# Reworking a nanobody interface on Fusobacterium Cas2

The target is the CRISPR-associated endonuclease Cas2 from Fusobacterium, possibly one domain of it: MKYIISYDISNNIKRKEFSIFLISNNFIRIQKSIFLGEIKKEFLLEKTLIFNSFLNNKNDSLFICPLCCEDLYKSYFLGKTFDLDNFDSFKQFILF

The starting binder is a nanobody, numbered sequentially along its chain: QVQLVETGGGSVQAGDSLTLSCAASERIPNVLSIGWYRQVPGKEREPVAALVGDDDDPNYADSVEGRFTISRDNAKNTMYLRMSSLKPEDTAVYYCAAAVDRPGLDYEYYWGQGTQVTVSS

This is the structural model for those sequences.
């Protein structure tokens, strides 16, 4: 299942570590703090503790949103693009 | 199993310099980051400096930016933290740590035993 992961992490070391962690797990950057990737739903729920380990409980947040293929196909960028080739690859699996 | 050993801690005066070393027992593959944390009694461990990613890209906590320098010597499996312009606020136990990538959206930290740094006014 495809997911958008958006984060607001105050500590610069933890913020950089989380971005590299996502990239090493085949997520692609679509904005500075927004990533797109594909994982199984049940697998994502198991990883809540891992994701929380990057966060300060008082100041940080992580938003994880499922994205259906139809909505991804209808999406587009304005302005700067980060990983357009891999983003277009994700869109190639959209039916209709 | 990888062992991390810190050396170089001690007592110094404000404004002095000190260099910490962290030796690894073997090369650590698949490293997401390697760096230094510190802990003041009664507070949580906080990140201080790290080399994040493949190119040894240094990152620093705001409180130490411009004063501390992280580096490594891959031939010796050793990482260094050069601390200059030390302040009493820098007094803590310093730990070296490595975050290692694991399959399936996972990672693991390896921790050293810690070394005390004390900075007097």

All structures and outcomes described here were computed, with each predicted complex judged at its interface; none was measured.

## 1. Aspartate 106 to tryptophan

This variant changed aspartate 106, in the binder's CDR3, to tryptophan, and it was a poorer predicted binder, so the parent stayed. In the parent, Asp106 formed a salt bridge with target Lys47. Tryptophan carries no charge to pair with that lysine, which probably contributed. The variant's own pose was too uncertain for new contacts to be read.

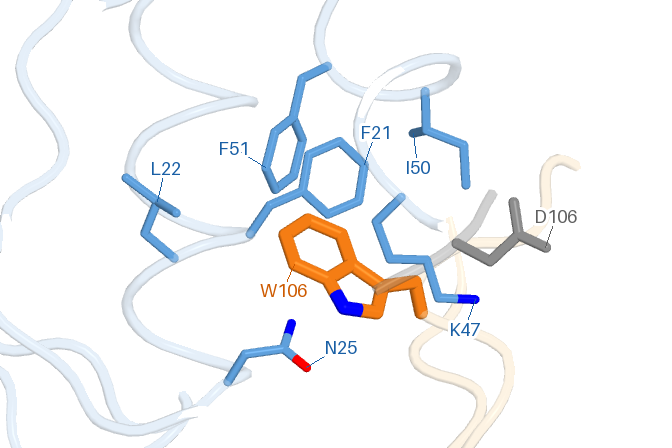
Close-up of aspartate 106 to tryptophan, old side chain gray and new one orange, with target residues including Asn25, Lys47 and Ile50 in blue. These views use one predicted model apiece and draw its polar contacts as dashes; the text goes by what most predictions agree on, which may be fewer bonds.

## 2. Alanine 50 to leucine, with tyrosine 109 to serine

Two substitutions were made together, alanine 50 to leucine in CDR2 and tyrosine 109 to serine in CDR3. The pair was a much poorer predicted binder and was dropped. In the parent, Ala50 packed against target Ile13, while Tyr109 hydrogen-bonded to target Lys14 and Glu17. Serine is much shorter than tyrosine and may not have reached those partners; leucine may have been too bulky for alanine's place. The predicted complex was no longer reliable, and the two effects cannot be separated.

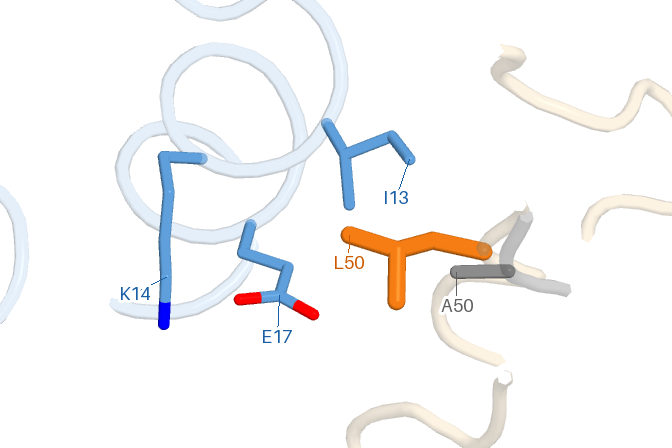
Close-up of alanine 50 to leucine, laid onto the earlier design's pose, with target residues Ile13, Lys14 and Glu17.

## 3. Glycine 53 to phenylalanine

Replacing glycine 53, in CDR2, with phenylalanine gave a poorer predicted binder, and the parent was retained. Gly53 had only a marginal contact with target Ile20. Phenylalanine is greasy enough to suit an isoleucine, so the likelier difficulty was its size where there had been no side chain at all. The model did not settle on a trustworthy pose.

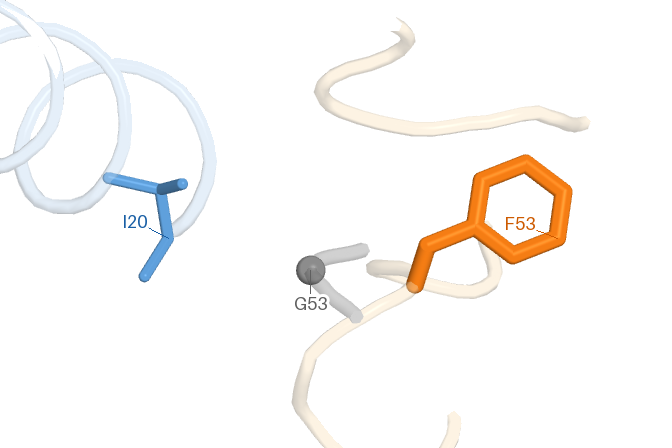
Close-up of glycine 53 to phenylalanine, with target residue Ile20.

## 4. Aspartate 101 to proline, with tyrosine 107 to proline

This variant put proline at two CDR3 positions, replacing aspartate 101 and tyrosine 107. It was a poorer predicted binder, and neither change was kept. The parent's Asp101 hydrogen-bonded to target Ser24. Its Tyr107 packed on target Phe21, Ile50 and Phe54 and hydrogen-bonded to Ser53. Proline has no aromatic ring to replace tyrosine's, and it stiffens the backbone, so either property could have hurt. With an uncertain pose and paired changes, the blame cannot be divided.

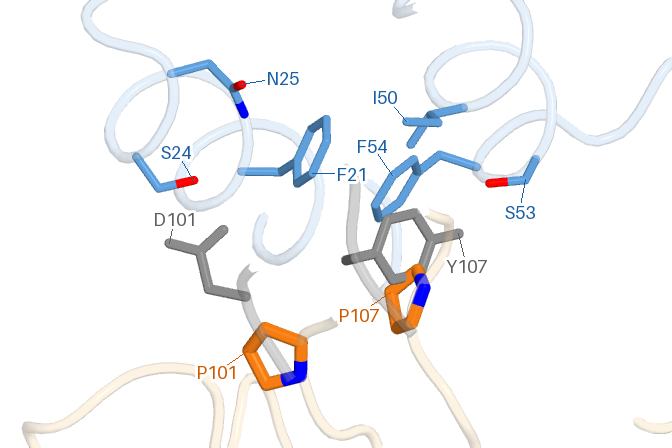
Close-up of tyrosine 107 to proline and aspartate 101 to proline, with target residues including Phe21, Ser24, Ile50 and Phe54.

## 5. Leucine 105 to phenylalanine

With leucine 105 of CDR3 changed to phenylalanine, the variant was about as good a predicted binder as the parent, which remained in place. Leu105 sat among target residues Phe21, Asn25, Phe27, Ile39, Phe43, Lys47 and Phe51, and its backbone hydrogen-bonded to Asn25. Phe105 kept all of this and added contact with Leu22. Both side chains are hydrophobic, which probably explains why this largely greasy site accepted either.

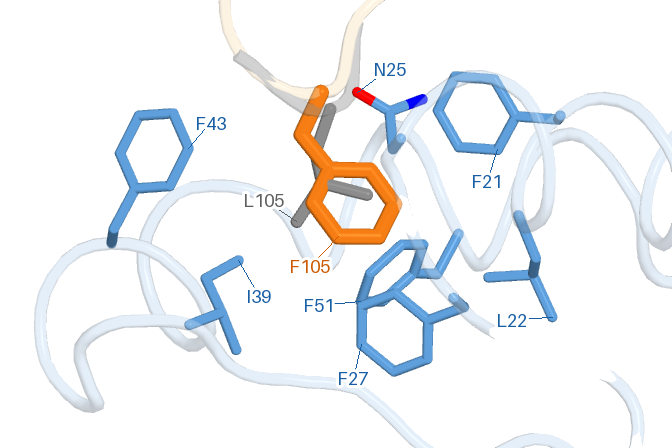
Close-up of leucine 105 to phenylalanine, with target residues including Phe21, Leu22, Phe27, Ile39 and Phe43.

## 6. Aspartate 106 to asparagine

Changing aspartate 106 to asparagine produced a poorer predicted binder, leaving the parent unchanged. Asparagine is nearly the same size as aspartate but neutral, so it could not form the salt bridge with target Lys47. That points to charge, more than shape, as the useful feature here, although the variant's pose was again not dependable.

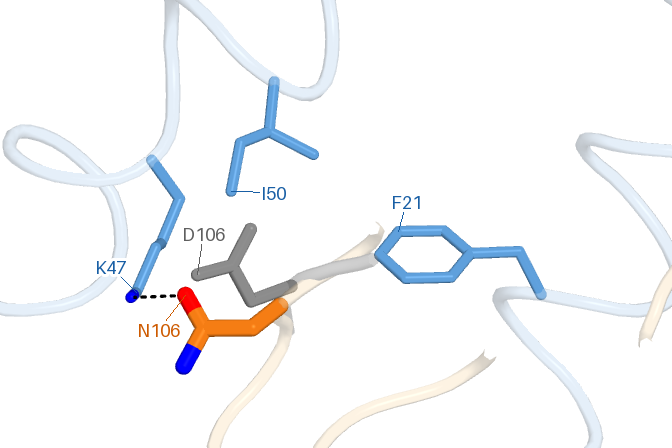
Close-up of aspartate 106 to asparagine, with target residues Phe21, Lys47 and Ile50.

## 7. Glycine 53 to aspartate, with glycine 104 to glutamate

Here two glycines gained acidic side chains: glycine 53 in CDR2 became aspartate, and glycine 104 in CDR3 became glutamate. The result was a much poorer predicted binder, and the parent carried on. Gly53 had lain lightly against target Ile20, and the backbone of Gly104 had hydrogen-bonded to target Lys47. New bulk and charge at these places may have disturbed the fit, but the pose was unreliable and neither substitution was tested alone.

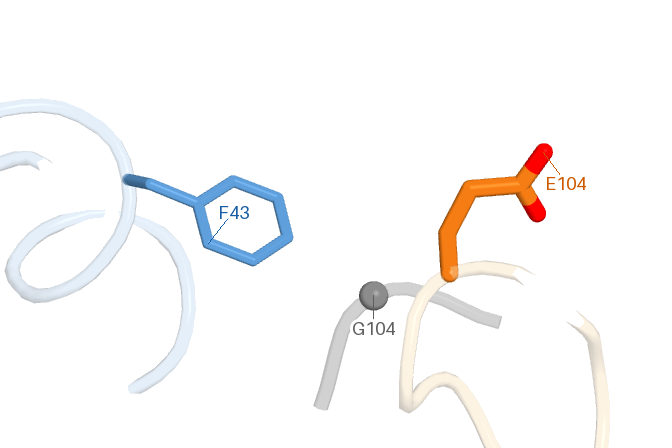
Close-up of glycine 104 to glutamate, laid onto the earlier design's pose, with target residue Phe43.

## 8. Valine 52 to aspartate

Valine 52, in CDR2, was changed to aspartate, making a much poorer predicted binder that was not carried forward. Val52 had packed on target Lys16 and Glu17. Aspartate gives up valine's hydrophobic surface and brings a negative charge close to Glu17, a likely source of repulsion that nearby Lys16 evidently did not offset. No reliable pose emerged to show where Asp52 would go.

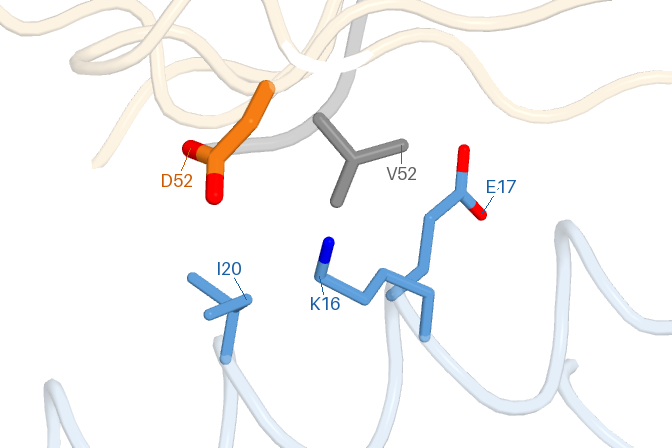
Close-up of valine 52 to aspartate, laid onto the earlier design's pose, with target residues Lys16, Glu17 and Ile20.

## 9. Proline 103 to glycine

Proline 103, in CDR3, became glycine, and this variant was a better predicted binder; it became the new parent. Pro103 had made no steady contact with the target, and Gly103 only grazed Asn25. Nearby, the backbone of Gly104 gained a hydrogen bond to Asn25, while Asp106 lost its salt bridge with Lys47. Glycine is more flexible than proline, which may have let the loop settle differently. The salt bridge was evidently not indispensable in every version of this loop.

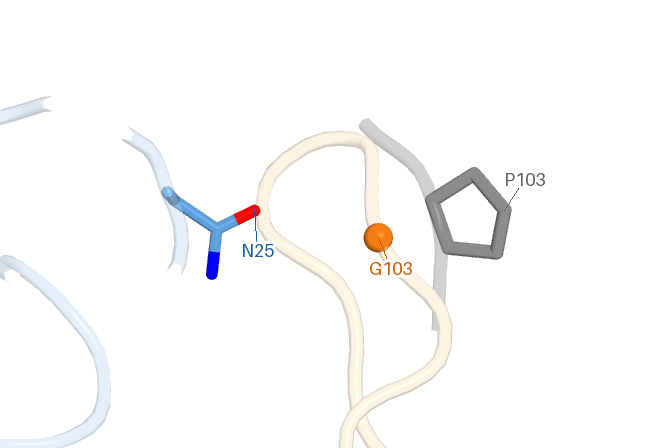
Close-up of proline 103 to glycine, with target residue Asn25.

## 10. Aspartate 101 to phenylalanine

On the Gly103 parent, changing aspartate 101 to phenylalanine gave another better predicted binder, which took over as parent. Asp101 had hydrogen-bonded to target Ser24; Phe101 instead packed on Phe21 and Ser24. Trading a charged group for a hydrophobic one beside Phe21 plausibly helped. Elsewhere, the salt bridge from Asp106 to Lys47 returned, Asp106 also packed on Ile50, and Leu32 in CDR1 touched Glu17, though Gly104 lost its bond to Asn25.

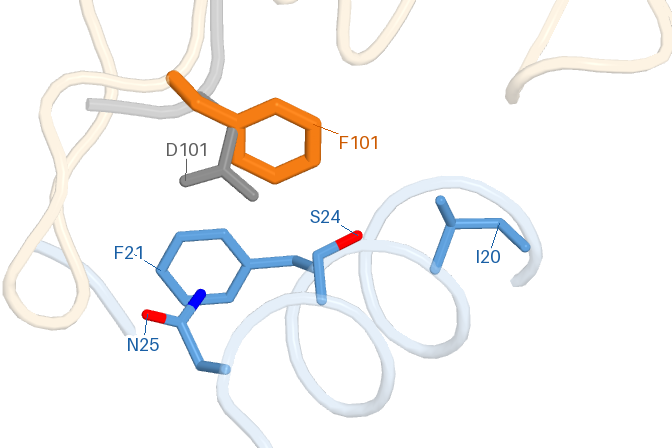
Close-up of aspartate 101 to phenylalanine, with target residues Ile20, Phe21, Ser24 and Asn25.

## 11. Arginine 102 to leucine, with glycine 103 to proline

This variant changed arginine 102 to leucine and returned position 103 from glycine to proline, both in CDR3. It matched the parent as a predicted binder and was not adopted. Neither position made steady target contact before or after, although Leu105 lost its packing on Phe27 and Ile39. Those losses did not register in the outcome, and the contacts do not say why. One change may have masked the other.

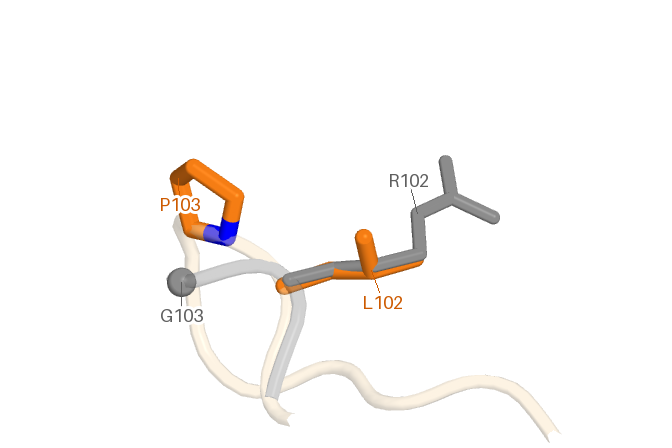
Close-up of glycine 103 to proline and arginine 102 to leucine, with no target residue near enough to be drawn.

## 12. Alanine 99 to isoleucine

Substituting isoleucine for alanine 99, in CDR3, left predicted binding essentially unchanged, so the parent stood. Ala99 had no steady target contact, and Ile99 only brushed Lys14 and Glu17. Asp106 stopped packing on Ile50 but kept its salt bridge. A greasy side chain probably gains little beside two charged residues.

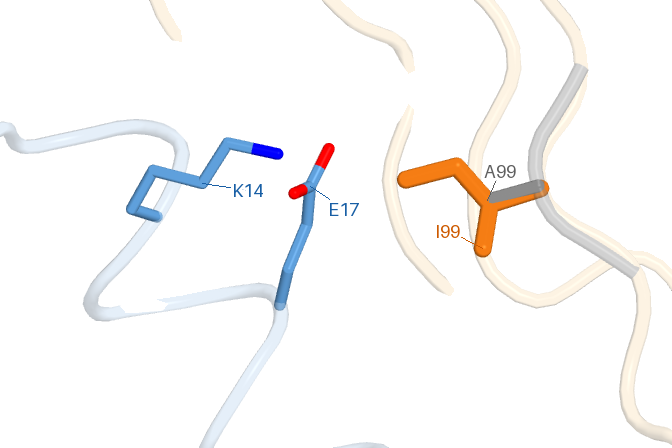
Close-up of alanine 99 to isoleucine, with target residues Lys14 and Glu17.

## 13. Tyrosine 107 to phenylalanine

Tyrosine 107 to phenylalanine yielded a predicted binder on a par with the parent, which was kept. The substitution removes only a hydroxyl group, and with it went the hydrogen bond to target Ser53. Packing on Phe21, Ile50 and Phe54 persisted, suggesting that the aromatic ring mattered more than the hydroxyl.

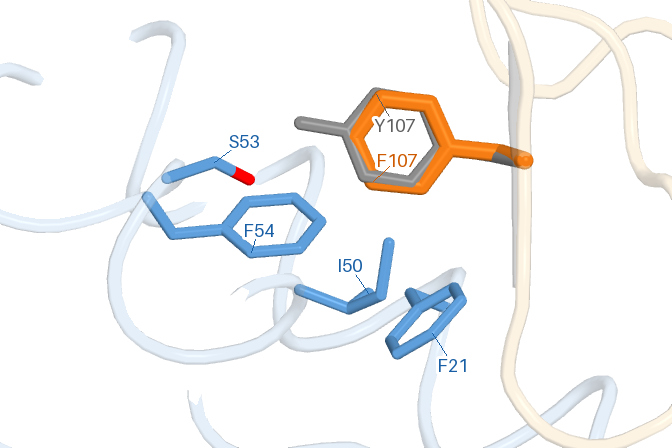
Close-up of tyrosine 107 to phenylalanine, with target residues Phe21, Ile50, Ser53 and Phe54.

## 14. Aspartate 106 to histidine

Histidine in place of aspartate 106 made a poorer predicted binder, and the parent held its place. His106 still packed on target Ile50 but lost the salt bridge with Lys47, having no negative charge to offer. Leu105 also lost contact with Phe43, while the backbone of Tyr60, in the framework, gained a hydrogen bond to Asn12. This time the pose was clear enough to show the missing salt bridge directly.

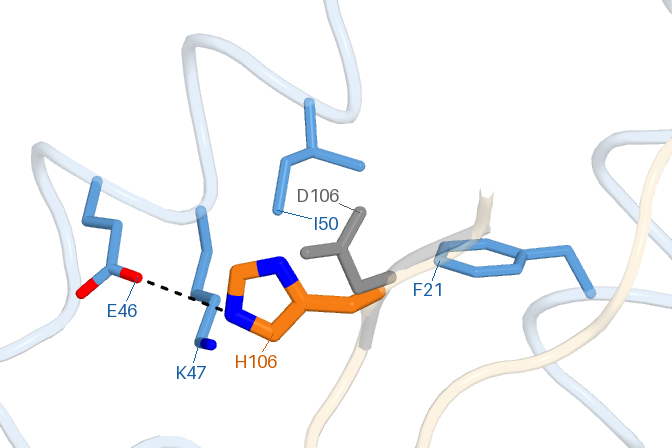
Close-up of aspartate 106 to histidine, with target residues Phe21, Glu46, Lys47 and Ile50.

## 15. Leucine 105 to aspartate

Aspartate at position 105, replacing leucine, gave a much poorer predicted binder, and it was rejected. Leu105 had been surrounded by Phe21, Phe27, Ile39, Phe43 and Phe51 of the target. A charged side chain is costly to bury among such residues, and Lys47 nearby was evidently not enough compensation. Confidence in the pose was lost as well.

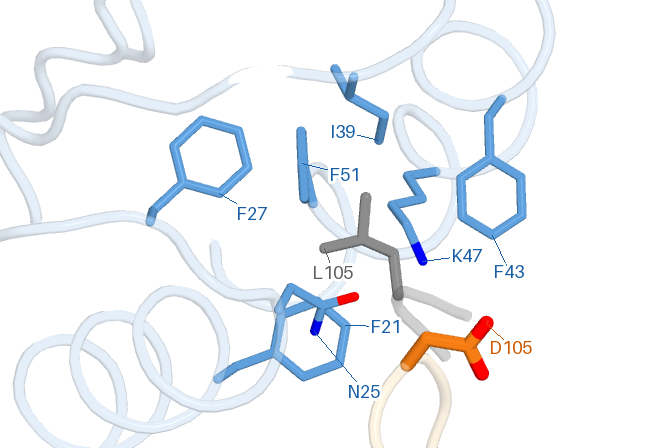
Close-up of leucine 105 to aspartate, with target residues including Phe21, Phe27, Ile39, Phe43 and Phe51.

## 16. Phenylalanine 101 to leucine, with arginine 102 to leucine

Two neighbouring CDR3 residues, phenylalanine 101 and arginine 102, both became leucine. The variant was a better predicted binder and replaced the parent. Leu101 packed on target Phe21 and Ser24, just as Phe101 had, and position 102 still made no steady contact. The backbone of Tyr60 gained a hydrogen bond to Asn12, while Asp106 no longer packed on Ile50. These contacts do not clearly explain the gain, nor show which leucine was responsible.

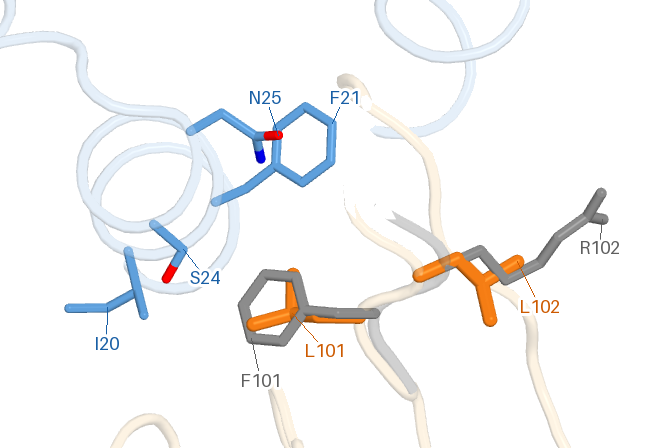
Close-up of phenylalanine 101 to leucine and arginine 102 to leucine, with target residues Ile20, Phe21, Ser24 and Asn25.

## The final design

The last variant was the best of the run, and a much better predicted binder than the starting nanobody. It differs by three CDR3 substitutions, aspartate 101 to leucine, arginine 102 to leucine and proline 103 to glycine: QVQLVETGGGSVQAGDSLTLSCAASERIPNVLSIGWYRQVPGKEREPVAALVGDDDDPNYADSVEGRFTISRDNAKNTMYLRMSSLKPEDTAVYYCAAAVLLGGLDYEYYWGQGTQVTVSS

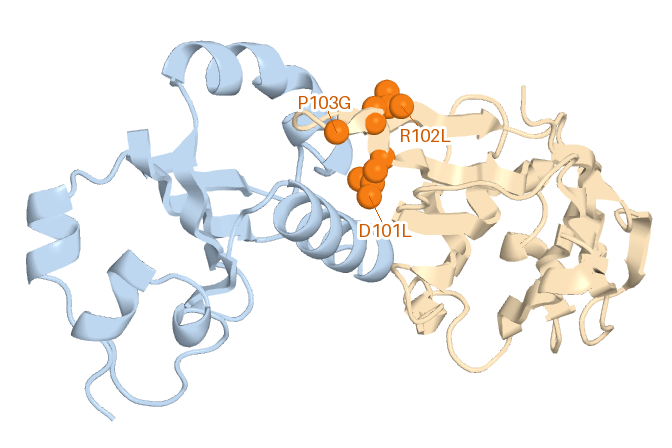
The whole final complex, target pale blue and binder pale orange, with the side chains that differ from the start as orange spheres.

## What this target wants from a binder

The predictions favor a hydrophobic residue at 105, set among the target's Phe21, Phe27, Phe43 and Phe51. Leucine and phenylalanine served about equally there; aspartate did not. Position 107 favors an aromatic ring against Ile50 and Phe54, with the hydroxyl optional.

Position 106 favors aspartate, facing Lys47. Tryptophan, asparagine and histidine all did worse, even though one improved variant temporarily lacked the salt bridge. At 101, beside Phe21 and Ser24, phenylalanine improved on aspartate, and leucine was part of a further gain shared with position 102.

In CDR2, valine suits position 52 better than aspartate, near Glu17. Glycine looks best left at 53, where phenylalanine was unfavorable alone and aspartate was part of a failed pair. Changes at 50, 104 and 109 also fared badly, but only in pairs, so caution there is provisional. Glycine at 103 helped once, yet proline's return alongside leucine 102 cost nothing overall, so that preference may depend on the surrounding loop.

Above all, the predictions advise against placing acidic groups in the greasy pocket or near Glu17, and against giving up the negative charge that faces Lys47.